The target is Cx9C motif-containing protein 4, mitochondrial, from Agaricomycetes incertae sedis: MSQGTPKPSEPPCQAEACALQACLNKNTYSPDKCDQHLRKLYKCCQSMYDSTDGKGESTACPMQSVVLRWLKTHGESP

The starting binder is an antibody Fv: VH: EVQLVESGGGLVQPGGSLRLSCAASGFKFTYESMHWVRQAPGKGLEWVGWIAPVVETTNYADSVKGRFTISADTSKNTAYLQMNSLRAEDTAVYYCARGFLMSFSLRPTVTGPDYWGQGTLVTVSS VL: DIQMTQSPSSLSASVGDRVTITCRASQDISDDLAWYQQKPGKAPKLLIYSADKLASGVPSRFSGSGSGTDFTLTISSLQPEDFATYYCQQYYRLPWTFGQGTKVEIK

Structure prediction before any mutation:
């Protein structure tokens, strides 16, 4: 049985989105300092999309095509 | 060095169309929001609309909704403003301006712009 | 929409004077307030963000204060190059809205 079924009001990847937002608030005009946080969010979002065959959704995540494009261009794949 | 260069302004008749471009250099679209802000001659600043190219989100001021469309081409690092059904009150200098996303959720918040282009004049006149 | 009201609409001051411009929001915008300087024929330039943070390259004679609904831009010792129109802007939510501007003229 799965543990930690999220509440209806807690979308997937919300914790990662909150961490990114805190970093962006601290680094207002230097958001490149938050790339690690964006990467964590997008890896979470991609995991959600993978587990739902692209049919899942979260208010914390952009469309899957956006996530894939960013991860490809920012070099996580080996 | 960050630069924003607007182009495509000119004289157009009421009811006509015009497409503005905002070419960005010195950064690639990642966290950025790209905005169009206009200033009628001798008047203040009015926000027209925006795009967040990476997440493909747009929104518009009520005064232009349904007539103007904002798009971006991330491969060319360029944002566009398509203006249709132009009216005399659309006469203004049009600036593009760069802000940053502060959230990636349902209603994104953005910073105020840190860089503006030099503007391109649109005159709508018979 | 959040309305932004600046005061005064214009002012005249001498070099060396302390100049204060106020901006009032129609609702609470926290500290999501920026100030811009615009010289004739030029694009606006960011001076202050987050109500009180000085943008890169802006002289320290410029300062901002306030939160919620009432905000102030101060020029501690006015210089000849400060002749311009100043705008406040809220970025608490879209649509962005700007104050109507304050024209600062040097006596």
């Amino acid at each position: 049985m799965s543990q930690g079924t999220p509440k209806p009001s807690e979308p997937p990847c919300q914790a990662e989105a909150c961490a990114l937002q805190a970093c962006l608030n601290k680094n207002t005009y230097s958001p490149d300092k938050c790339d690690q946080h964006l990467r964590k969010l997008y890896k979470c979002c991609q995991s959600m999309y993978d587990s739902t065959d692209g049919k899942g959704e979260s208010t914390a995540c952009p469309m899957q095509s956006v996530v894939l494009r960013w991860l490809k261009t920012h070099g996580e794949s080996p | 060095e960050v630069q924003l260069v607007e182009s495509g302004g000119g004289l157009v008749q009421p009811g006509g169309s015009l497409r503005l471009s905002c070419a960005a250099s010195g950064f690639k679209f990642t966290y950025e929001s790209m905005h169009w802000v206009r200033q009628a001659p001798g008047k203040g600043l009015e926000w027209v609309g925006w795009i967040a190219p990476v997440v493909e989100t747009t929104n518009y001021a009520d005064s232009v909704k349904g007539r103007f469309t904002i798009s971006a081409d991330t491969s060319k690092n360029t944002a566009y403003l398509q203006m249709n059904s132009l009216r005399a009150e659309d006469t203004a200098v049009y600036y593009c301006a760069r802000g940053f996303l502060m959230s990636f959720s349902l209603r994104p918040t953005v910073t105020g712009p840190d860089y503006w282009g030099q503007g391109t004049l649109v005159t709508v006149s018979s | 929409d959040i309305q932004m009201t600046q005061s005064p609409s214009s002012l005249s001051a001498s070099v060396g004077d302390r100049v204060t411009i106020t901006c009032r929001a129609s609702q609470d915008i926290s500290d999501d307030l920026a100030w811009y300087q615009q010289k004739p024929g030029k694009a606006p330039k960011l001076l202050i963000y987050s109500a009180d943070k000085l943008a890169s390259g802006v002289p320290s004679r410029f300062s901002g204060s306030g939160s919620g609904t009432d905000f102030t831009l101060t020029i501690s010792s006015l210089q000849p190059e400060d002749f311009a129109t100043y705008y406040c802007q809220q970025y608490y939510r879209l649509p962005w809205t700007f104050g109507q501007g304050t024209k600062v003229e040097i006596k």

The site is largely helical. VH Tyr31 and VH Phe104 cover a leucine-rich patch, both antibody chains surround the target's Tyr29, and VH Glu56 pairs with its Arg69. Antibody residues are marked VH or VL and numbered sequentially along each chain; unmarked residues are the target's.

All structures and outcomes here are a model's predictions, plausible but untested by experiment. Each design is built on and compared with the best so far, called the template.

VH Thr57, in CDR-H2, makes no lasting target contact. Would you label VH Thr57Ile a gain, a loss or neutral for binding?

Prediction: Neutral. Isoleucine also stays clear of the target, which probably explains why. The template stands.

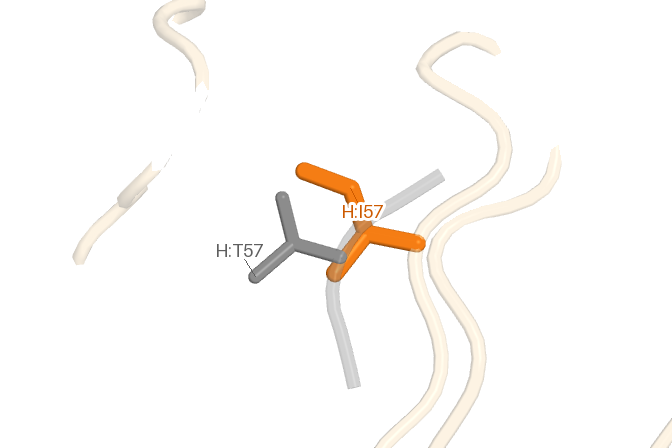
VH Thr57Ile, with the old side chain gray and the new orange; target residues, blue in close-ups, are too distant to appear. Throughout, dashed lines are the polar contacts of just the one model drawn; a bond that most other predictions lack is treated as absent in the text.

VH Tyr31 hydrogen-bonds to Asp35 and nearby backbone, VH Phe104 rests against Leu20, Leu24 and Leu38, and VH Ser105 grazes Thr59. Does binding survive VH Tyr31Phe, VH Phe104Ser and VH Ser105Ile intact?

Prediction: No, it weakens sharply. No reliable binding mode emerges. Losing the tyrosine hydroxyl or the ring covering the leucines could be responsible.

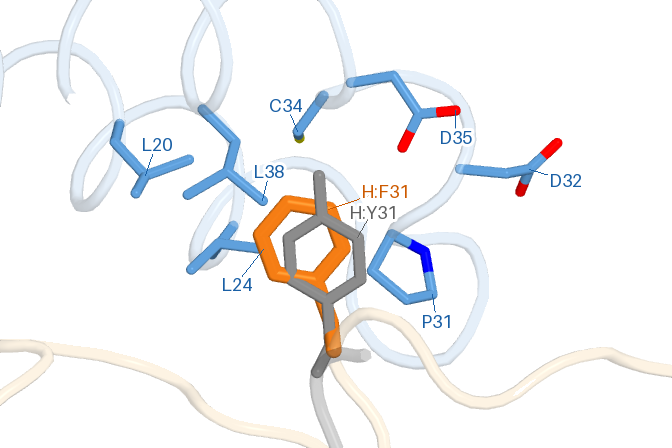
VH Tyr31Phe beside Leu24, Pro31, Asp35 and Leu38.

VH Val55, in CDR-H2, brushes Tyr42, Pro62 and Val66. Gain, loss or no change from VH Val55Ile?

Prediction: No change. The larger side chain settles against Pro62, apparently adding too little to matter. The template keeps valine.

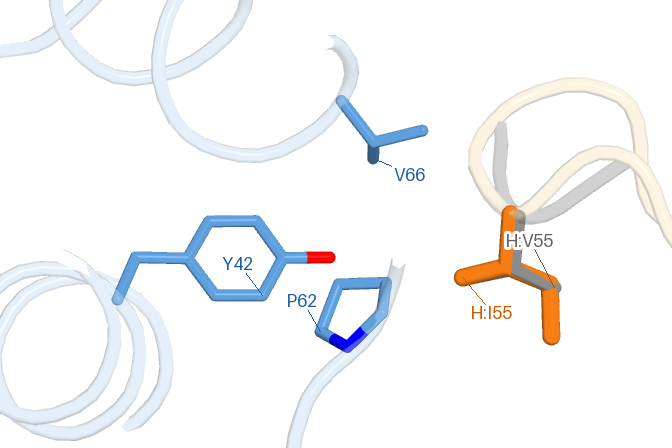
VH Val55Ile with Tyr42, Pro62 and Val66.

VH Val54 skims Val66 and Arg69, VH Ser103 grazes Gln21, and VH Pro113 has no stable target partner. How would you label VH Val54Thr with VH Ser103Thr and VH Pro113Phe: gain, loss or neutral?

Prediction: Gain, and this design becomes the template. VH Thr54 lightly touches Tyr42, Val66 and Trp70, VH Thr103 still grazes Gln21, and VH Phe113 just reaches Tyr29. These faint contacts do not explain the improvement.

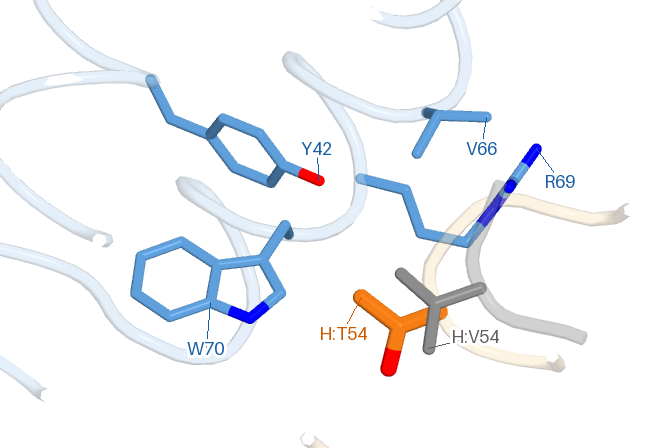
VH Val54Thr near Tyr42, Val66, Arg69 and Trp70.

VH Val55 still borders Tyr42, Pro62 and Val66. Does binding withstand VH Val55Pro?

Prediction: No, it weakens greatly, and the antibody's placement becomes uncertain. Since isoleucine is tolerated here, proline's constrained backbone and missing amide hydrogen may distort CDR-H2.

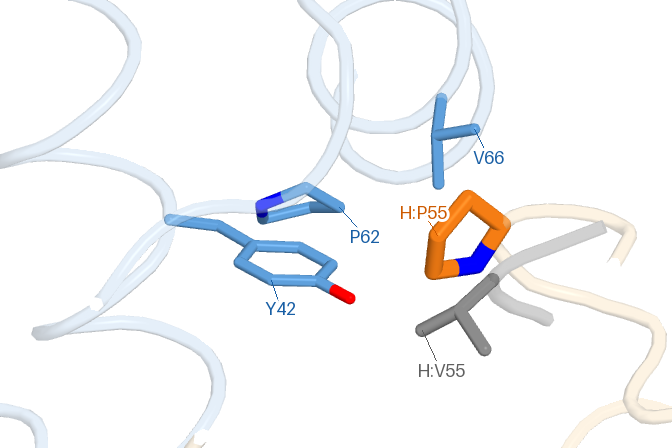
VH Val55Pro laid onto the template's pose, beside Tyr42, Pro62 and Val66.

In CDR-H3, VH Phe100 lies against Tyr29 and Pro31, VH Arg107 brushes Thr59, and the VH Gly112 backbone hydrogen-bonds to Tyr29. Gain, loss or no change from VH Phe100Arg, VH Arg107Phe and VH Gly112Asp?

Prediction: Loss. VH Arg100 contacts Thr28 and Pro31 and hydrogen-bonds to the Thr28 backbone, but the other new residues make no lasting contact. Tyr29 also loses VH Thr111, VH Asp114 and VL Leu46, suggesting that its pocket is disrupted.

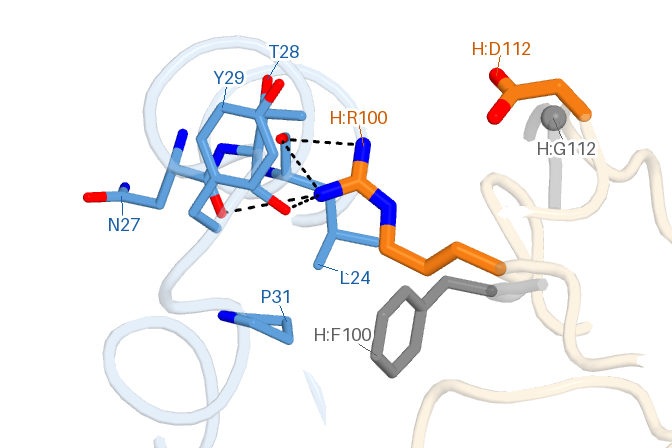
VH Phe100Arg and VH Gly112Asp around Thr28, Tyr29 and Pro31.

VH Glu56 touches Val66 and forms a salt bridge with Arg69, while VH Gly112 and VH Asp114 hold Tyr29. Is the design with VH Glu56Val, VH Gly112Phe and VH Asp114Tyr a gain, a loss or neutral?

Prediction: A large loss, with no dependable structure for the complex. Valine cannot form the salt bridge, and the added rings may crowd Tyr29.

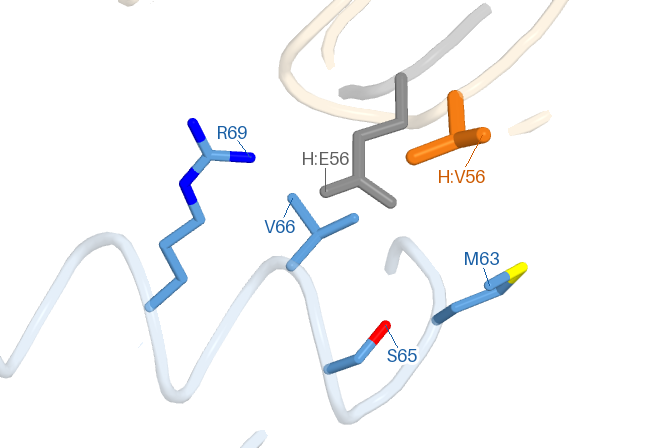
VH Glu56Val with Met63, Ser65, Val66 and Arg69.

VH Phe104 sits among Leu20, Leu24, Leu38 and Tyr42, while VH Gly112 and VH Asp114 meet Tyr29. Does binding survive VH Phe104Tyr, VH Gly112Thr and VH Asp114Asn?

Prediction: No, it falls steeply, leaving the new contacts uncertain. A hydroxyl may be costly to bury among leucines, or threonine may not fit where glycine does.

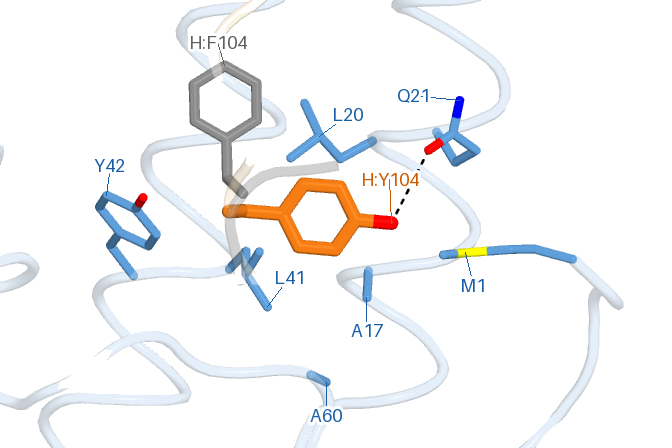
VH Phe104Tyr near Leu20, Gln21, Leu41 and Tyr42.

VH Tyr31 hydrogen-bonds to Asp35, VH Phe100 contacts Tyr29 and Pro31, and VH Ser105 now rests on Ala60. Gain, loss or no change from VH Tyr31Phe, VH Phe100Leu and VH Ser105Tyr?

Prediction: A large loss, without a convincing bound arrangement. The missing hydroxyl of VH Tyr31 is again a suspect, though its removal is not tested alone.

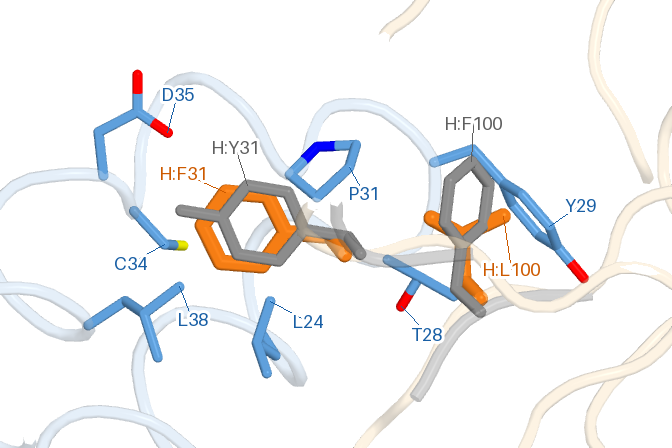
VH Tyr31Phe and VH Phe100Leu with Tyr29, Pro31, Asp35 and Leu38.

VH Phe104 spans Leu20, Leu24, Leu38 and Tyr42. Would you call VH Phe104Ile a gain, a loss or neutral?

Prediction: Loss. Isoleucine keeps the other contacts but misses Leu24. Hydrophobicity alone seems insufficient, as the broad ring covers more of this patch.

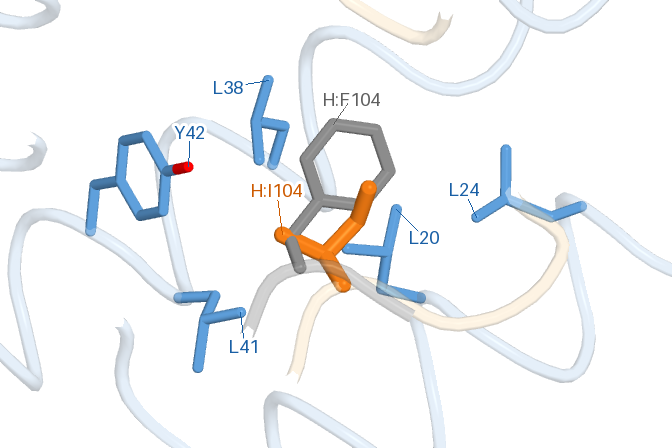
VH Phe104Ile among Leu20, Leu24, Leu38 and Tyr42.

VH Leu106, in CDR-H3, now leans on Pro62. Does binding come through VH Leu106Gln intact?

Prediction: Yes, about unchanged. Glutamine keeps Pro62 and adds Met63, suggesting that this spot accepts a polar tip on a long side chain. The template retains leucine.

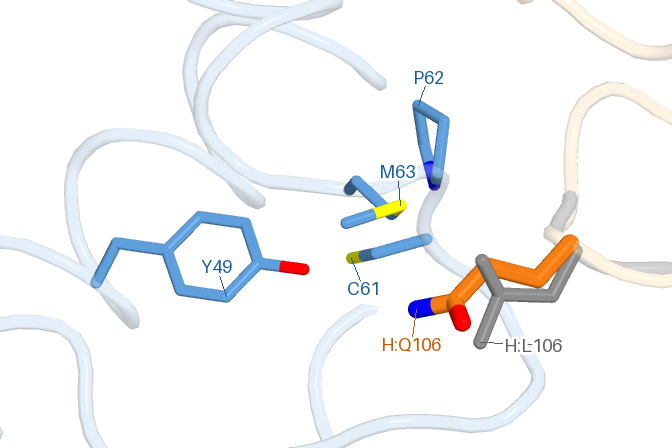
VH Leu106Gln beside Tyr49, Cys61, Pro62 and Met63.

VH Thr54 skims Tyr42, Val66 and Trp70, while VH Gly112 and VH Asp114 engage Tyr29. Gain, loss or no change from VH Thr54Leu, VH Gly112Phe and VH Asp114Met?

Prediction: A large loss, and the antibody cannot be placed reliably. Each design replacing VH Gly112 fares worse, hinting at little room beside Tyr29, but each also carries other substitutions.

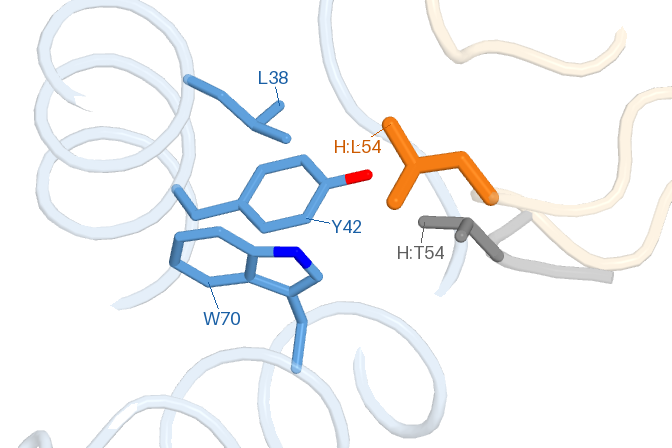
VH Thr54Leu with Leu38, Tyr42 and Trp70.

VH Val55 brushes Tyr42, Pro62 and Val66, VH Leu106 contacts Pro62, and VL Trp96, in CDR-L3, has no persistent target contact. Which label fits VH Val55Ile, VH Leu106Gln and VL Trp96Leu together: gain, loss or neutral?

Prediction: Gain, and all three enter the template. VH Ile55 presses against Val66, VH Gln106 meets Pro62 and Met63, and VL Leu96 stays off the target. Both VH substitutions are neutral when tried singly, so the benefit may come from their combination or indirectly from VL Leu96.

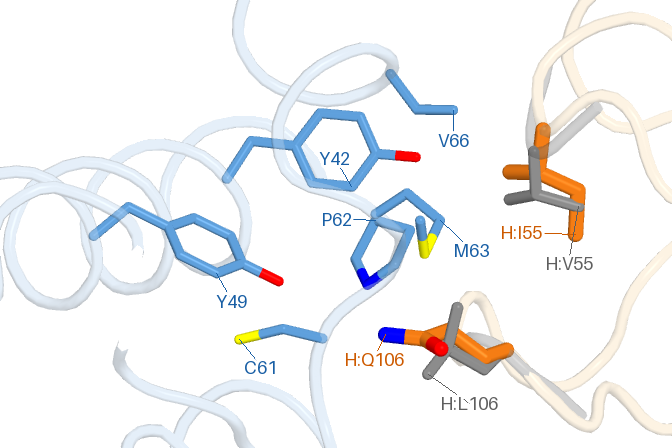
VH Leu106Gln and VH Val55Ile near Tyr42, Pro62, Met63 and Val66.

VH Leu101, in CDR-H3, only grazes Leu24. Does binding survive VH Leu101Ile intact?

Prediction: Yes, and it improves, so isoleucine joins the template. Contact with Leu24 remains marginal and offers no explanation. Branching nearer the backbone might steady the loop.

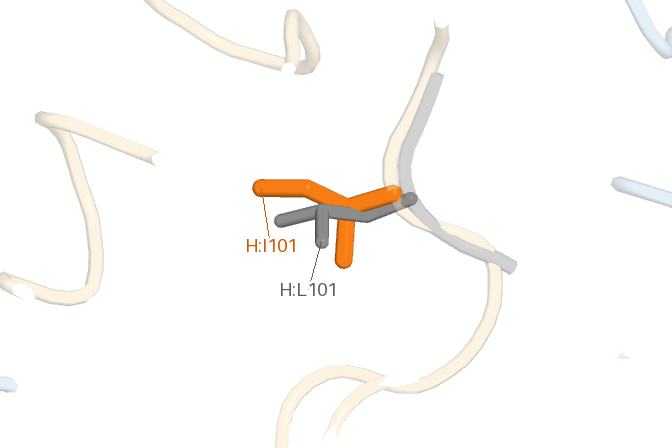
VH Leu101Ile, with no target residue near enough to draw.

VH Tyr31 contacts Leu24, Pro31, Asp32 and Leu38 and hydrogen-bonds to Asp35; VH Ile101 skims Leu24; VH Asp114 adjoins Tyr29. Would you label VH Tyr31Leu, VH Ile101Val and VH Asp114Glu together a gain, a loss or neutral?

Prediction: A large loss, with no trustworthy binding geometry. Leucine lacks tyrosine's ring and hydroxyl, a plausible cause, although the other substitutions may contribute.

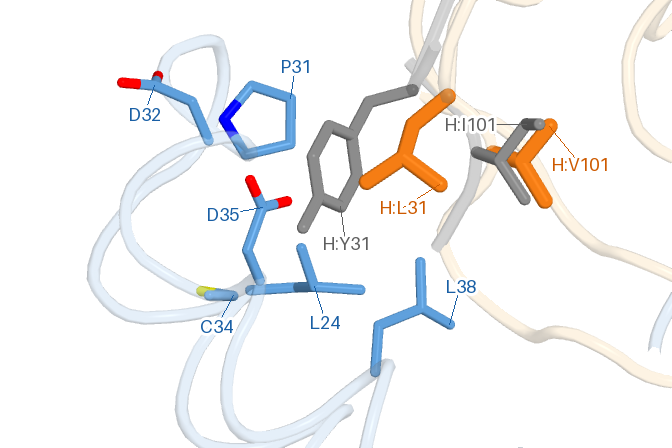
VH Tyr31Leu and VH Ile101Val with Leu24, Pro31, Asp35 and Leu38.

The framework residue VL Tyr49 lies against Thr28 and Tyr29. Gain, loss or no change from VL Tyr49Asp?

Prediction: A large loss. Aspartate touches and hydrogen-bonds to Tyr29 but gives up Thr28. Tyr29 also loses its packing with VH Thr111 and its bond to VH Gly112. The ring of VL Tyr49 probably forms a pocket wall that a short, charged group cannot replace.

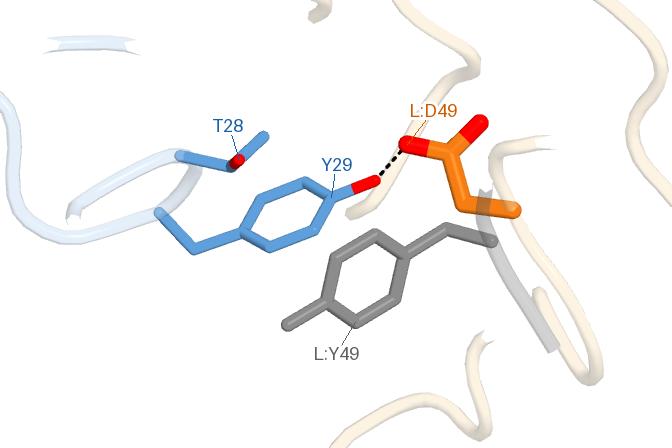
VL Tyr49Asp beside Thr28 and Tyr29.

VH Phe100 rests on Tyr29 and Pro31. Does binding hold up under VH Phe100Val?

Prediction: Yes, and it improves, making this the template. Valine keeps both contacts, so a compact nonpolar side chain may fit here more easily than a ring.

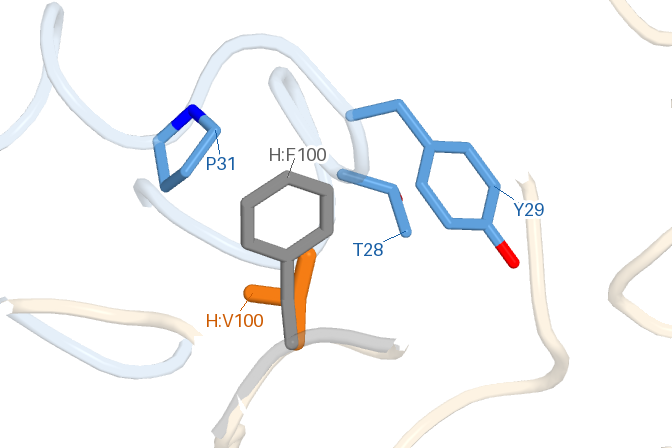
VH Phe100Val with Thr28, Tyr29 and Pro31.

The best design, predicted to be far better than the start, carries VH Val54Thr, VH Val55Ile, VH Phe100Val, VH Leu101Ile, VH Ser103Thr, VH Leu106Gln, VH Pro113Phe and VL Trp96Leu: VH: EVQLVESGGGLVQPGGSLRLSCAASGFKFTYESMHWVRQAPGKGLEWVGWIAPTIETTNYADSVKGRFTISADTSKNTAYLQMNSLRAEDTAVYYCARGVIMTFSQRPTVTGFDYWGQGTLVTVSS VL: DIQMTQSPSSLSASVGDRVTITCRASQDISDDLAWYQQKPGKAPKLLIYSADKLASGVPSRFSGSGSGTDFTLTISSLQPEDFATYYCQQYYRLPLTFGQGTKVEIK

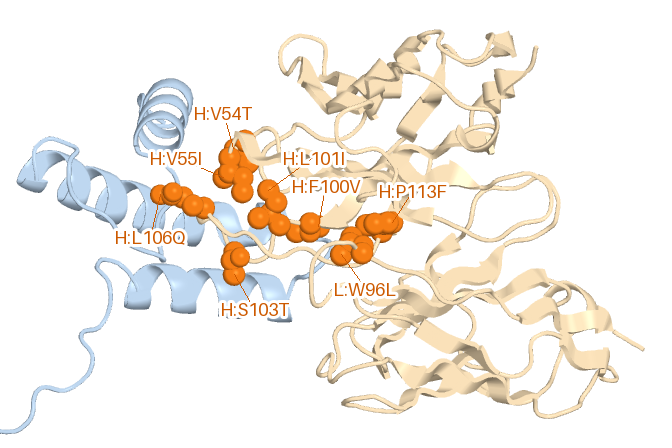
The final complex, with the target pale blue, the binder pale orange and substituted side chains as orange spheres.

The predictions favor aromatic cover for the target's leucine patch: VH Phe104 for breadth, and probably VH Tyr31 for a hydroxyl that reaches Asp35. Around Tyr29 they favor aromatic VL Tyr49 and compact VH Val100, with VH Gly112 and VH Asp114 safest left alone. Isoleucine is preferred to leucine at VH 101. At the site's other end, the best design sets nonpolar VH Ile55 against Val66, acidic VH Glu56 against Arg69, and VH Gln106 along Pro62 and Met63.

The predictions argue against proline at VH 55, a smaller side chain at VH 104 and aspartate at VL 49. Combined substitutions also caution against adding bulk or charge around Tyr29, where keeping the pocket intact appears to matter more than gaining a hydrogen bond.